A proline, its ring rigid and nonpolar, sits where a lysine-rich loop leads into a helix on the target, cyclic pyranopterin monophosphate synthase. A β-strand runs alongside. The binder is a 64-residue minibinder with two helices and two strands.

Target sequence: MSNFTHINKDNNPKMVDVSDKKTTKRTATAKATLFLGKEILSHFTNDELITKKGPVFQTAIIAGIQGVKKTSELIPMCHPLLINGVDVDIKIADSETIEVFCKVTIEGKTGVEMEALTGVNITCLTIYDMCKSISQEIVIKEVRLLEKTGGKSDIKNG

Starting binder: HVDNTPEAKERIVAAARRWLDEIVDRMENGGVEVRMRAGGVTASTPAEFRAVLERVAAWIRAAD

Predicted complex (target, then binder):
């Protein structure tokens, strides 16, 4: 009977062993779509969404960047990683909807798709929190991986 | 929800400053590239991220 498939020493979950993988440049890009509605987006002026709690987009991006860094503290099976780059972009898609993008770059042995996904989610949650007093109809509609490069197989959805 | 007391606002500002200091330290000392784009606002240097913090802090302090 093989010990590889059924047992680690204490039957605890085990992180993936990556000692045999190459160190490469790896990227992942995630996208979120957030419905805010017209009332919230009517507060957009001078390239920022302004509420009583402050400048929404700038604040949310700072939180999202921290979310990328802290992914291993939130997602139990994720390794702590030394991130090489984070790029967060918020675009207004129409009068009711915004899109949030997070691209993460590492020189490493594991992909960073969870870091990118965490980045867009924390950005959206921060926007939600800062705007919820204006409208009760905020919806995080879609969160997805758009692109993953540099690992065993690349993904590109757009 | 944000508590309106000056003490609560300063705790929020201090938390944001701490997060930004970690980001800037990685940019200056760790070789990490960080970029922000939101509408027409961009930041990609330590100085630009510090300016973002100052705007965020000012807005938090002025909020009701």
């Amino acid at each position: 009977m093989s010990n590889f498939t059924h047992i680690n020493k204490d039957n605890n979950p085990k992180m993936v062993d990556v000692s045999d993988k190459k160190t490469t440049k790896r990227t992942a890009t995630a996208k979120a779509t957030l419905f805010l509605g017209k009332e919230i987006l009517s507060h957009f002026t001078n390239d920022e969404l302004i509420t009583k709690k402050g400048p929404v987009f700038q604040t949310a991006i700072i939180a999202g960047i921290q979310g990328v860094k802290k992914t291993s503290e939130l997602i139990p099976m994720c390794h702590p990683l030394l991130i090489n780059g984070v790029d967060v972009d918020i675009k207004i898609a129409d009068s009711e909807t915004i899109e949030v993008f997070c691209k993460v770059t590492i020189e490493g042995k594991t992909g960073v798709e969870m870091e990118a996904l965490t980045g867009v989610n924390i950005t959206c949650l921060t926007i939600y929190d800062m705007c919820k007093s204006i409208s009760q109809e905020i919806v995080i509609k879609e969160v997805r991986l758009l692109e993953k490069t540099g690992g065993k197989s690349d993904i590109k959805n757009g | 929800h944000v508590d309106n007391t000056p003490e609560a606002k300063e705790r929020i500002v201090a938390a944001a400053r701490r997060w930004l200091d970690e980001i800037v330290d990685r940019m200056e000392n760790g070789g990490v590239e960080v970029r922000m784009r939101a509408g027409g606002v961009t930041a990609s240097t330590p100085a630009e991220f510090r300016a973002v913090l100052e705007r965020v802090a000012a807005w938090i302090r002025a909020a009701d």

Every structure and binding verdict here is computed, and none is measured. Swaps are always in the binder, and each trial is compared with the parent sequence, meaning the best design so far.

Trial 1. Binder Ala63 lies in the C-terminal tail and has no assignable contacts, since the starting design cannot be placed reliably on the target. Does A63V improve or worsen binding?

Result: Neither; it is predicted to be neutral. The placement remains uncertain, and the parent sequence stays.

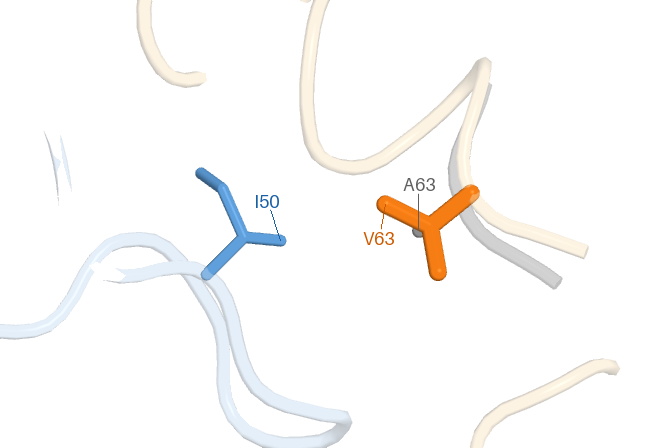
A63V near target Ile50, with the old binder laid onto the new pose, the old side chain gray, the new one orange and the target residue blue. Dashes in these pictures mark polar contacts in a single prediction; only those that persist from model to model count as bonds in the text.

Trial 2. Binder Glu33 and Val41 sit on the first and second strands, also without dependable contacts. Is the E33Q, V41A variant a tighter or a looser binder?

Result: Neither; modelled affinity roughly matches the parent sequence. No reliable pose emerges, and neither swap is kept.

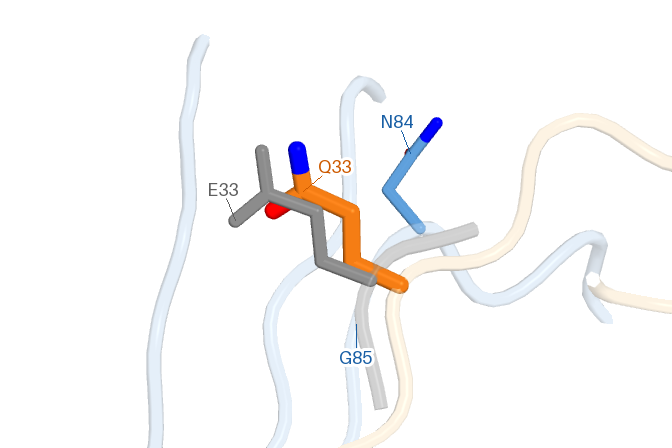
E33Q beside target Asn84 and Gly85.

Trial 3. Binder Leu20 is in the first helix and Trp59 in the second, their target partners unknown. Should L20V and W59L go into affinity maturation?

Result: Yes; they boost predicted binding greatly, and both enter the parent sequence. The binder now has a defined pose, with Val20 against target Ile62 and Leu59 against target Ile50 and Pro55. Smaller aliphatic side chains may let the helices settle onto these nonpolar residues, though neither swap can be credited alone.

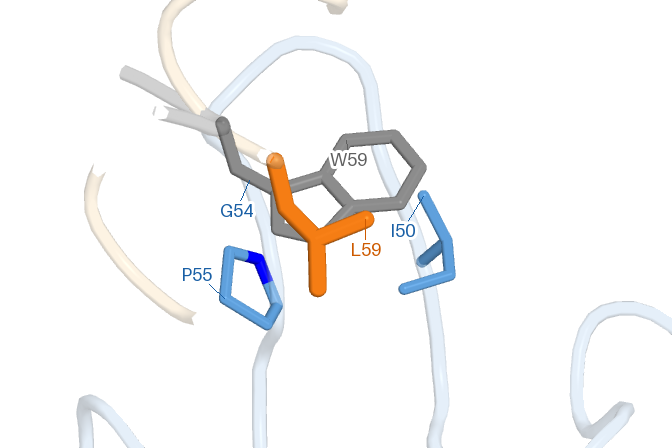
W59L with target Ile50, Gly54 and Pro55.

Trial 4. Val56, in the binder's second helix, rests on target Pro55 and Gln58, while Asp64 in its tail grazes target Lys52. Is the V56Y, D64Q variant worth pursuing?

Result: No, it is predicted to bind far worse and is dropped. The model can no longer place the binder reliably. Tyrosine may be too bulky here, but removing a negative side chain near the lysine could also matter.

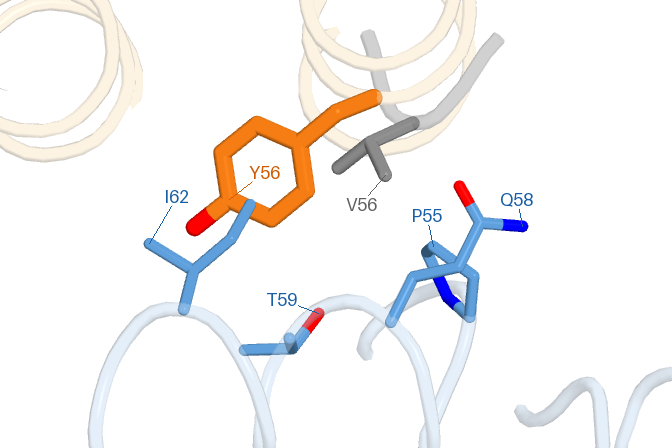
V56Y among target Pro55, Gln58, Thr59 and Ile62.

Trial 5. Ile60, in the binder's second helix, leans on target Pro55. Is the I60L variant a weaker or stronger partner?

Result: Weaker, by prediction, so isoleucine stays. Leucine meets target Lys53 and Gly54 instead. Binder Arg55 gains a hydrogen bond to target Gln58, while binder Glu22 loses its salt bridge to target Lys69. Isoleucine's branching probably fits the proline ring better.

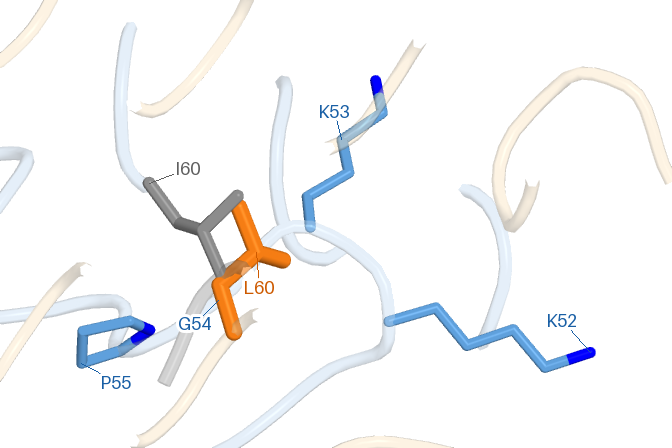
I60L along the target loop from Lys52 to Pro55.

Trial 6. In the binder's first helix, Ala16 has no steady target contact, and Trp19 lies across target Ile62, Ala63 and Gln66. Do A16V and W19A improve or worsen binding?

Result: They improve predicted binding by a large margin, and both are carried forward. Val16 brushes target Thr59 and Ile62, Ala19 retains only target Gln66, and the salt bridge from binder Glu22 to target Lys69 disappears. The helix may seat better with its bulk redistributed, but the separate effects are unknown.

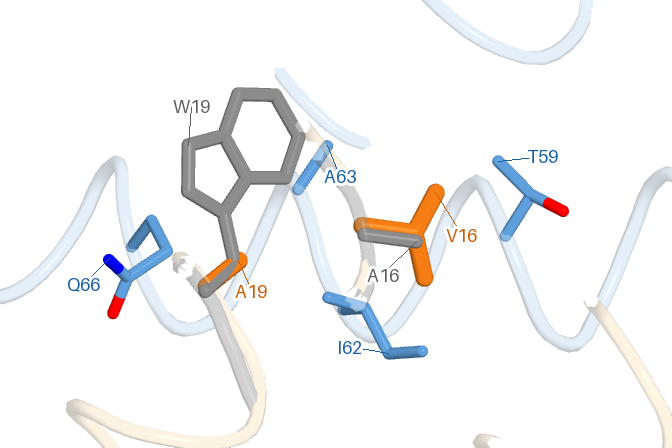
W19A and A16V facing target Thr59, Ile62, Ala63 and Gln66.

Trial 7. Binder Glu33 makes backbone hydrogen bonds with target Asn84 and Val86, and binder Val41 contacts target Gln58. Is the E33P, V41R variant tighter or looser than the parent sequence?

Result: Looser in the model, and it is set aside. Pro33 keeps only the bond to target Val86. Arg41 reaches target Asp47 and hydrogen-bonds to the target backbone at Asn46. Binder Val32 meets target Asn84, and the Glu22 salt bridge returns. Proline lacks a backbone NH and plausibly weakens strand pairing, although arginine may share the blame.

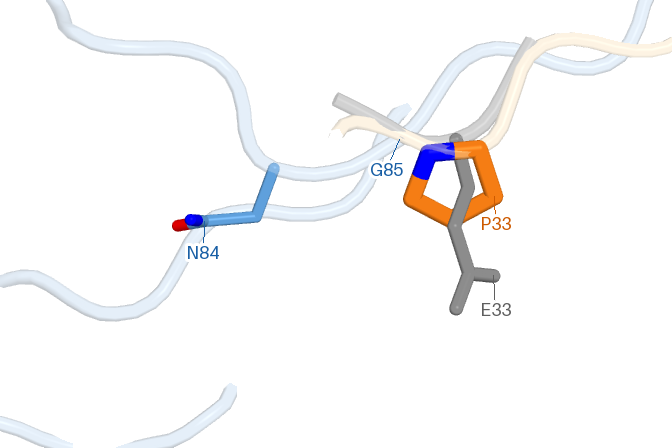
E33P next to target Asn84 and Gly85.

Trial 8. Binder Ala19 touches target Gln66 from the first helix. Should A19T go into affinity maturation?

Result: No; it is expected to undermine binding. Threonine adds contact with target Ile62, and binder Arg55 hydrogen-bonds to target Gln58, so the contacts do not explain the loss. One possibility is that a hydroxyl so close to the helix backbone sits poorly beside the isoleucine.

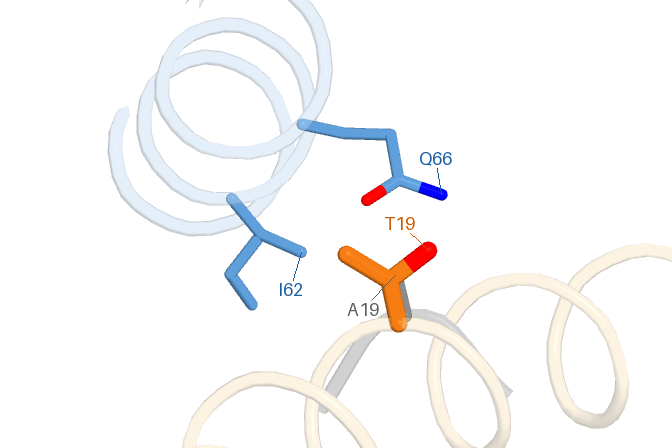
A19T with target Ile62 and Gln66.

Trial 9. Gly31, in the loop before the binder's first strand, lightly touches target Asn84. Is G31Y worth pursuing for binding?

Result: No, its computed binding is worse, and glycine remains. Tyrosine makes only the same glancing contact. The turn may need backbone angles that glycine adopts more easily.

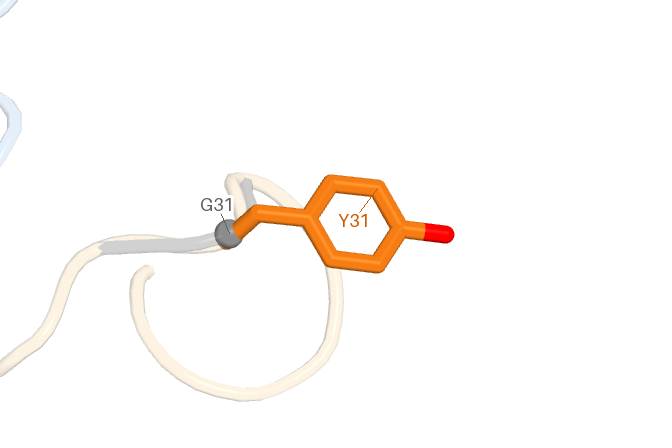
G31Y, with no target residue close enough to be drawn.

Trial 10. Ile12, early in the binder's first helix, makes no lasting contact with the target. Does I12R make a weaker or stronger partner?

Result: Stronger, the prediction says, and the swap joins the parent sequence. Arg12 only skims target Lys53, but binder Val2 now lies against target Lys52 and Lys53, and binder Asn4 hydrogen-bonds to the Lys52 backbone. Binder Arg35 loses its salt bridge to target Asp87. Since arginine and lysine are both positive, the benefit is probably indirect, through the positioning of the binder's N-terminus.

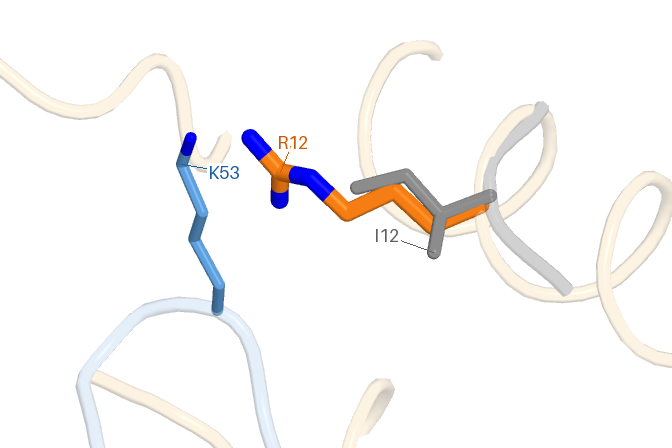
I12R near target Lys53.

Trial 11. Binder Val56 still sits on target Pro55 and Gln58, with binder Asp64 at the edge of target Lys52. Do V56F and D64Y improve or worsen binding?

Result: They worsen predicted binding sharply and are discarded. Phe56 contacts target Pro55 and Thr59, leaving target Gln58 to binder Val52, while Tyr64 just reaches Lys52. An aromatic ring again seems a poor fit at position 56, but the aspartate is again lost alongside it.

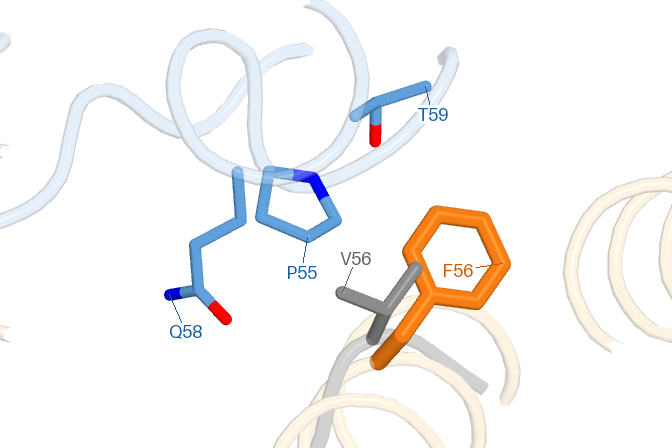
V56F against target Pro55, Gln58 and Thr59.

Trial 12. Ile23, in the binder's first helix, covers target Ile62 and Ile65, and binder Asp64 grazes target Lys52. Is the I23K, D64A variant a tighter or a looser binder?

Result: Far looser, as modelled, so the parent sequence stands. Lys23 retains only target Ile65, and Ala64 has no steady contact. Binder Ala19 leaves target Gln66, while binder Glu22 meets target Lys69. A charge on this nonpolar patch is a likely cost, though the tail swap cannot be excluded.

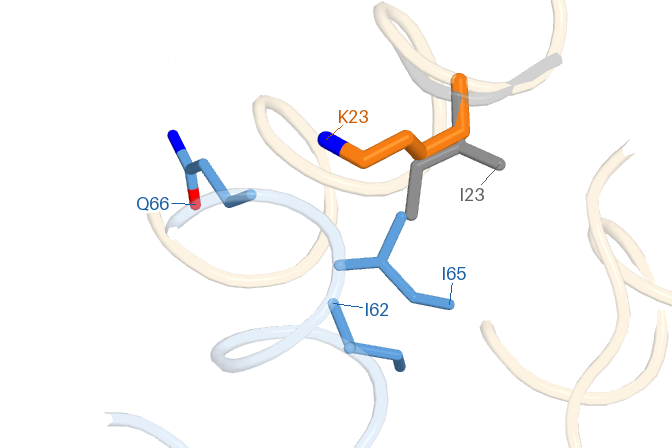
I23K with target Ile62, Ile65 and Gln66.

Trial 13. Binder Ala19 contacts target Gln66, and Gly40, between the binder's strands, hydrogen-bonds through its backbone to target Asp47. Should A19I and G40E go into affinity maturation?

Result: Optional; predicted binding is about the same, and they are not carried forward. Ile19 adds target Ile62, while Glu40 keeps the backbone bond and also rests against Asp47. Both swaps may be tolerated, or extra packing may offset the closeness of two acids.

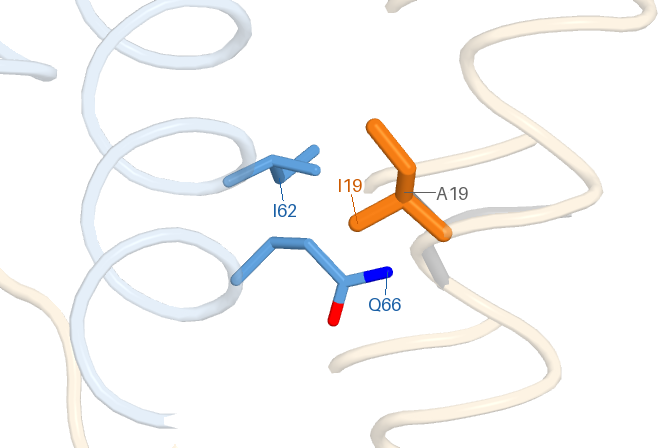
A19I beside target Ile62 and Gln66.

Trial 14. In the binder's second helix, Val56 touches target Pro55 and Gln58, and Leu59 touches target Ile50 and Pro55. Is the V56I, L59Q variant worth pursuing?

Result: Not for binding, which is essentially unchanged in the model, so neither swap is kept. Ile56 preserves valine's contacts, Gln59 loses target Ile50, and binder Phe49 gains target Ile62. Position 56 seems to accept a slightly larger branched side chain.

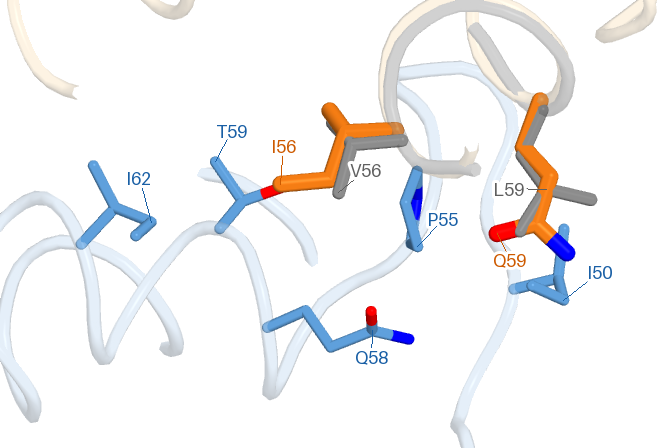
V56I and L59Q around target Ile50, Pro55 and Gln58.

Trial 15. On the binder's first strand, Glu33 pairs with target Asn84 and Val86, while Arg35 pairs with target Val86 and Val88 and lies against Asp87. Do E33T and R35H make a weaker or stronger partner?

Result: Apparently neither, by prediction, and the parent sequence is retained. Thr33 and His35 preserve all these contacts, as is reasonable for a pairing made through backbone atoms.

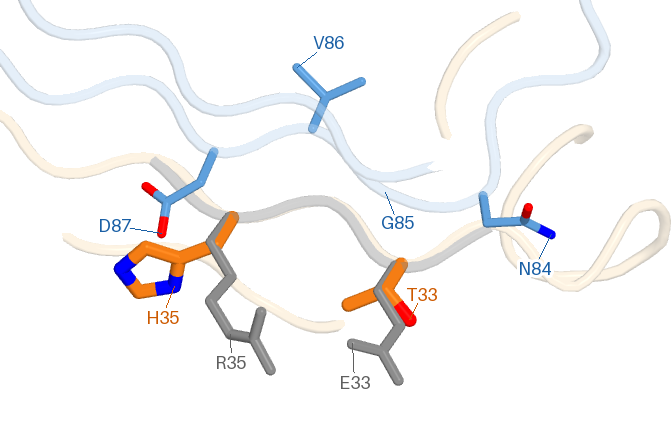
R35H and E33T along the target strand from Asn84 to Asp87.

Trial 16. Arg12, in the binder's first helix, makes only slight contact with target Lys53. Does R12T improve or worsen binding?

Result: It worsens computed binding, so arginine stays. Thr12 has no steady target contact, and binder Asn4 loses its hydrogen bond to the backbone of target Lys52. Isoleucine also lacks that bond, which supports the inference that arginine helps position the N-terminus.

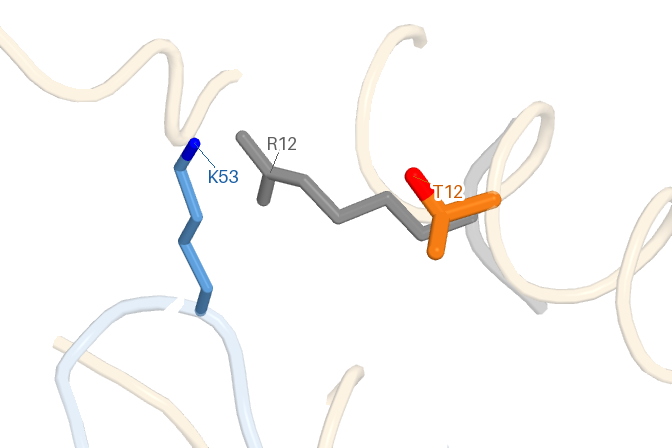
R12T near target Lys53.

Trial 17. Ala38, on the binder's first strand, touches target Phe57, and Phe49, in its second helix, touches target Ile65. Is the A38L, F49I variant tighter or looser?

Result: Neither; predicted affinity is close to that of the parent sequence, which stays. Leu38 adds target Ile90, but Ile49 loses steady contact. Binder Met36 and Val41 leave target Gln58, with Met36 gaining target Ile62 and Ile65, and binder Ile23 gains target Gln66. The gains and losses may cancel.

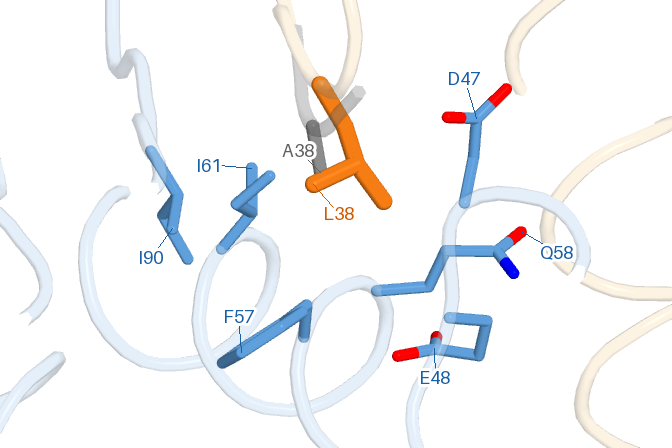
A38L among target Asp47, Phe57, Ile61 and Ile90.

Trial 18. Binder Ala19 offers its methyl group to target Gln66. Should A19Y go into affinity maturation?

Result: Optional; modelled binding seems unaffected, and alanine is kept. Tyrosine spans target Ile62, Ala63 and Gln66, as tryptophan does. A large ring is therefore tolerated here, which cautions against attributing the gain from A16V and W19A simply to removing bulk.

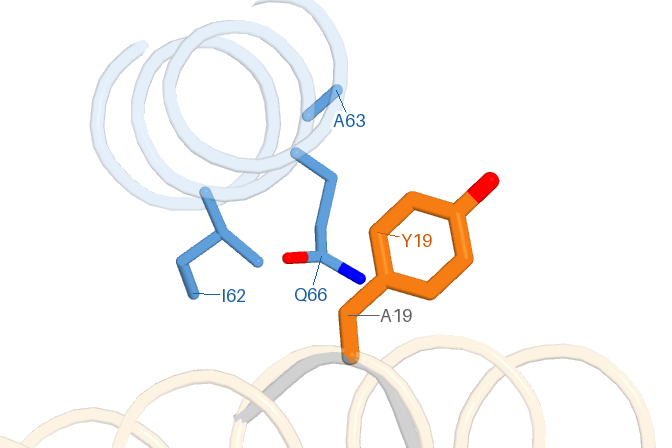
A19Y across target Ile62, Ala63 and Gln66.

The best design in the series carries I12R, A16V, W19A, L20V and W59L. It has a confidently modelled interface and is predicted to bind far better than the start.

Final binder: HVDNTPEAKERRVAAVRRAVDEIVDRMENGGVEVRMRAGGVTASTPAEFRAVLERVAALIRAAD

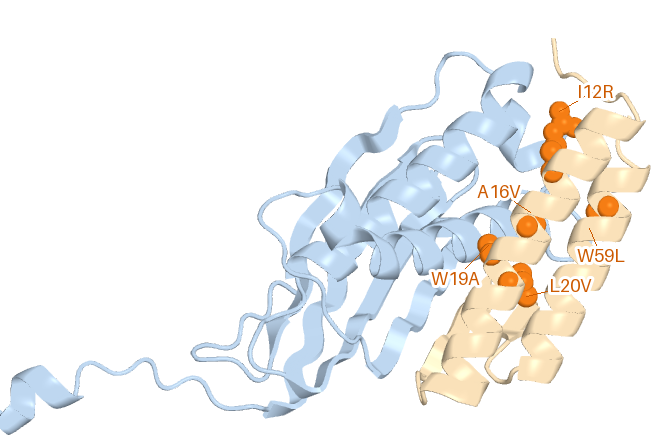
The whole final complex, with the target pale blue, the binder pale orange and side chains that differ from the start as orange spheres.

The predictions favor a binder that covers the target's nonpolar helix face and proline loop while pairing with its strand. On the helix, they favor aliphatic side chains, with binder Val20 on target Ile62 and binder Ile23 on target Ile62 and Ile65. Binder Glu22 and Arg26 add hydrogen bonds to target Gln66. Binder Val16 and Ala19 are favored as a pair, although position 19 also accepts tyrosine and, alongside G40E, isoleucine.

Around target Pro55, the preferred binder residues are valine or isoleucine at 56, isoleucine at 60 and leucine at 59, where glutamine passes when paired with V56I. Binder Arg12 is favored, apparently for helping Val2 and Asn4 reach the target's lysines. Binder positions 33, 35 and 37 need backbones able to hydrogen-bond along target Asn84 to Ile90, with some freedom of side chain at 33 and 35.

The predictions disfavor threonine at binder positions 12 and 19, tyrosine in place of Gly31, and leucine at 60. Paired swaps also argue against proline at 33, lysine at 23 and aromatic rings at 56. Every large predicted loss also removes binder Asp64, so keeping it is prudent even though its own contribution is unresolved.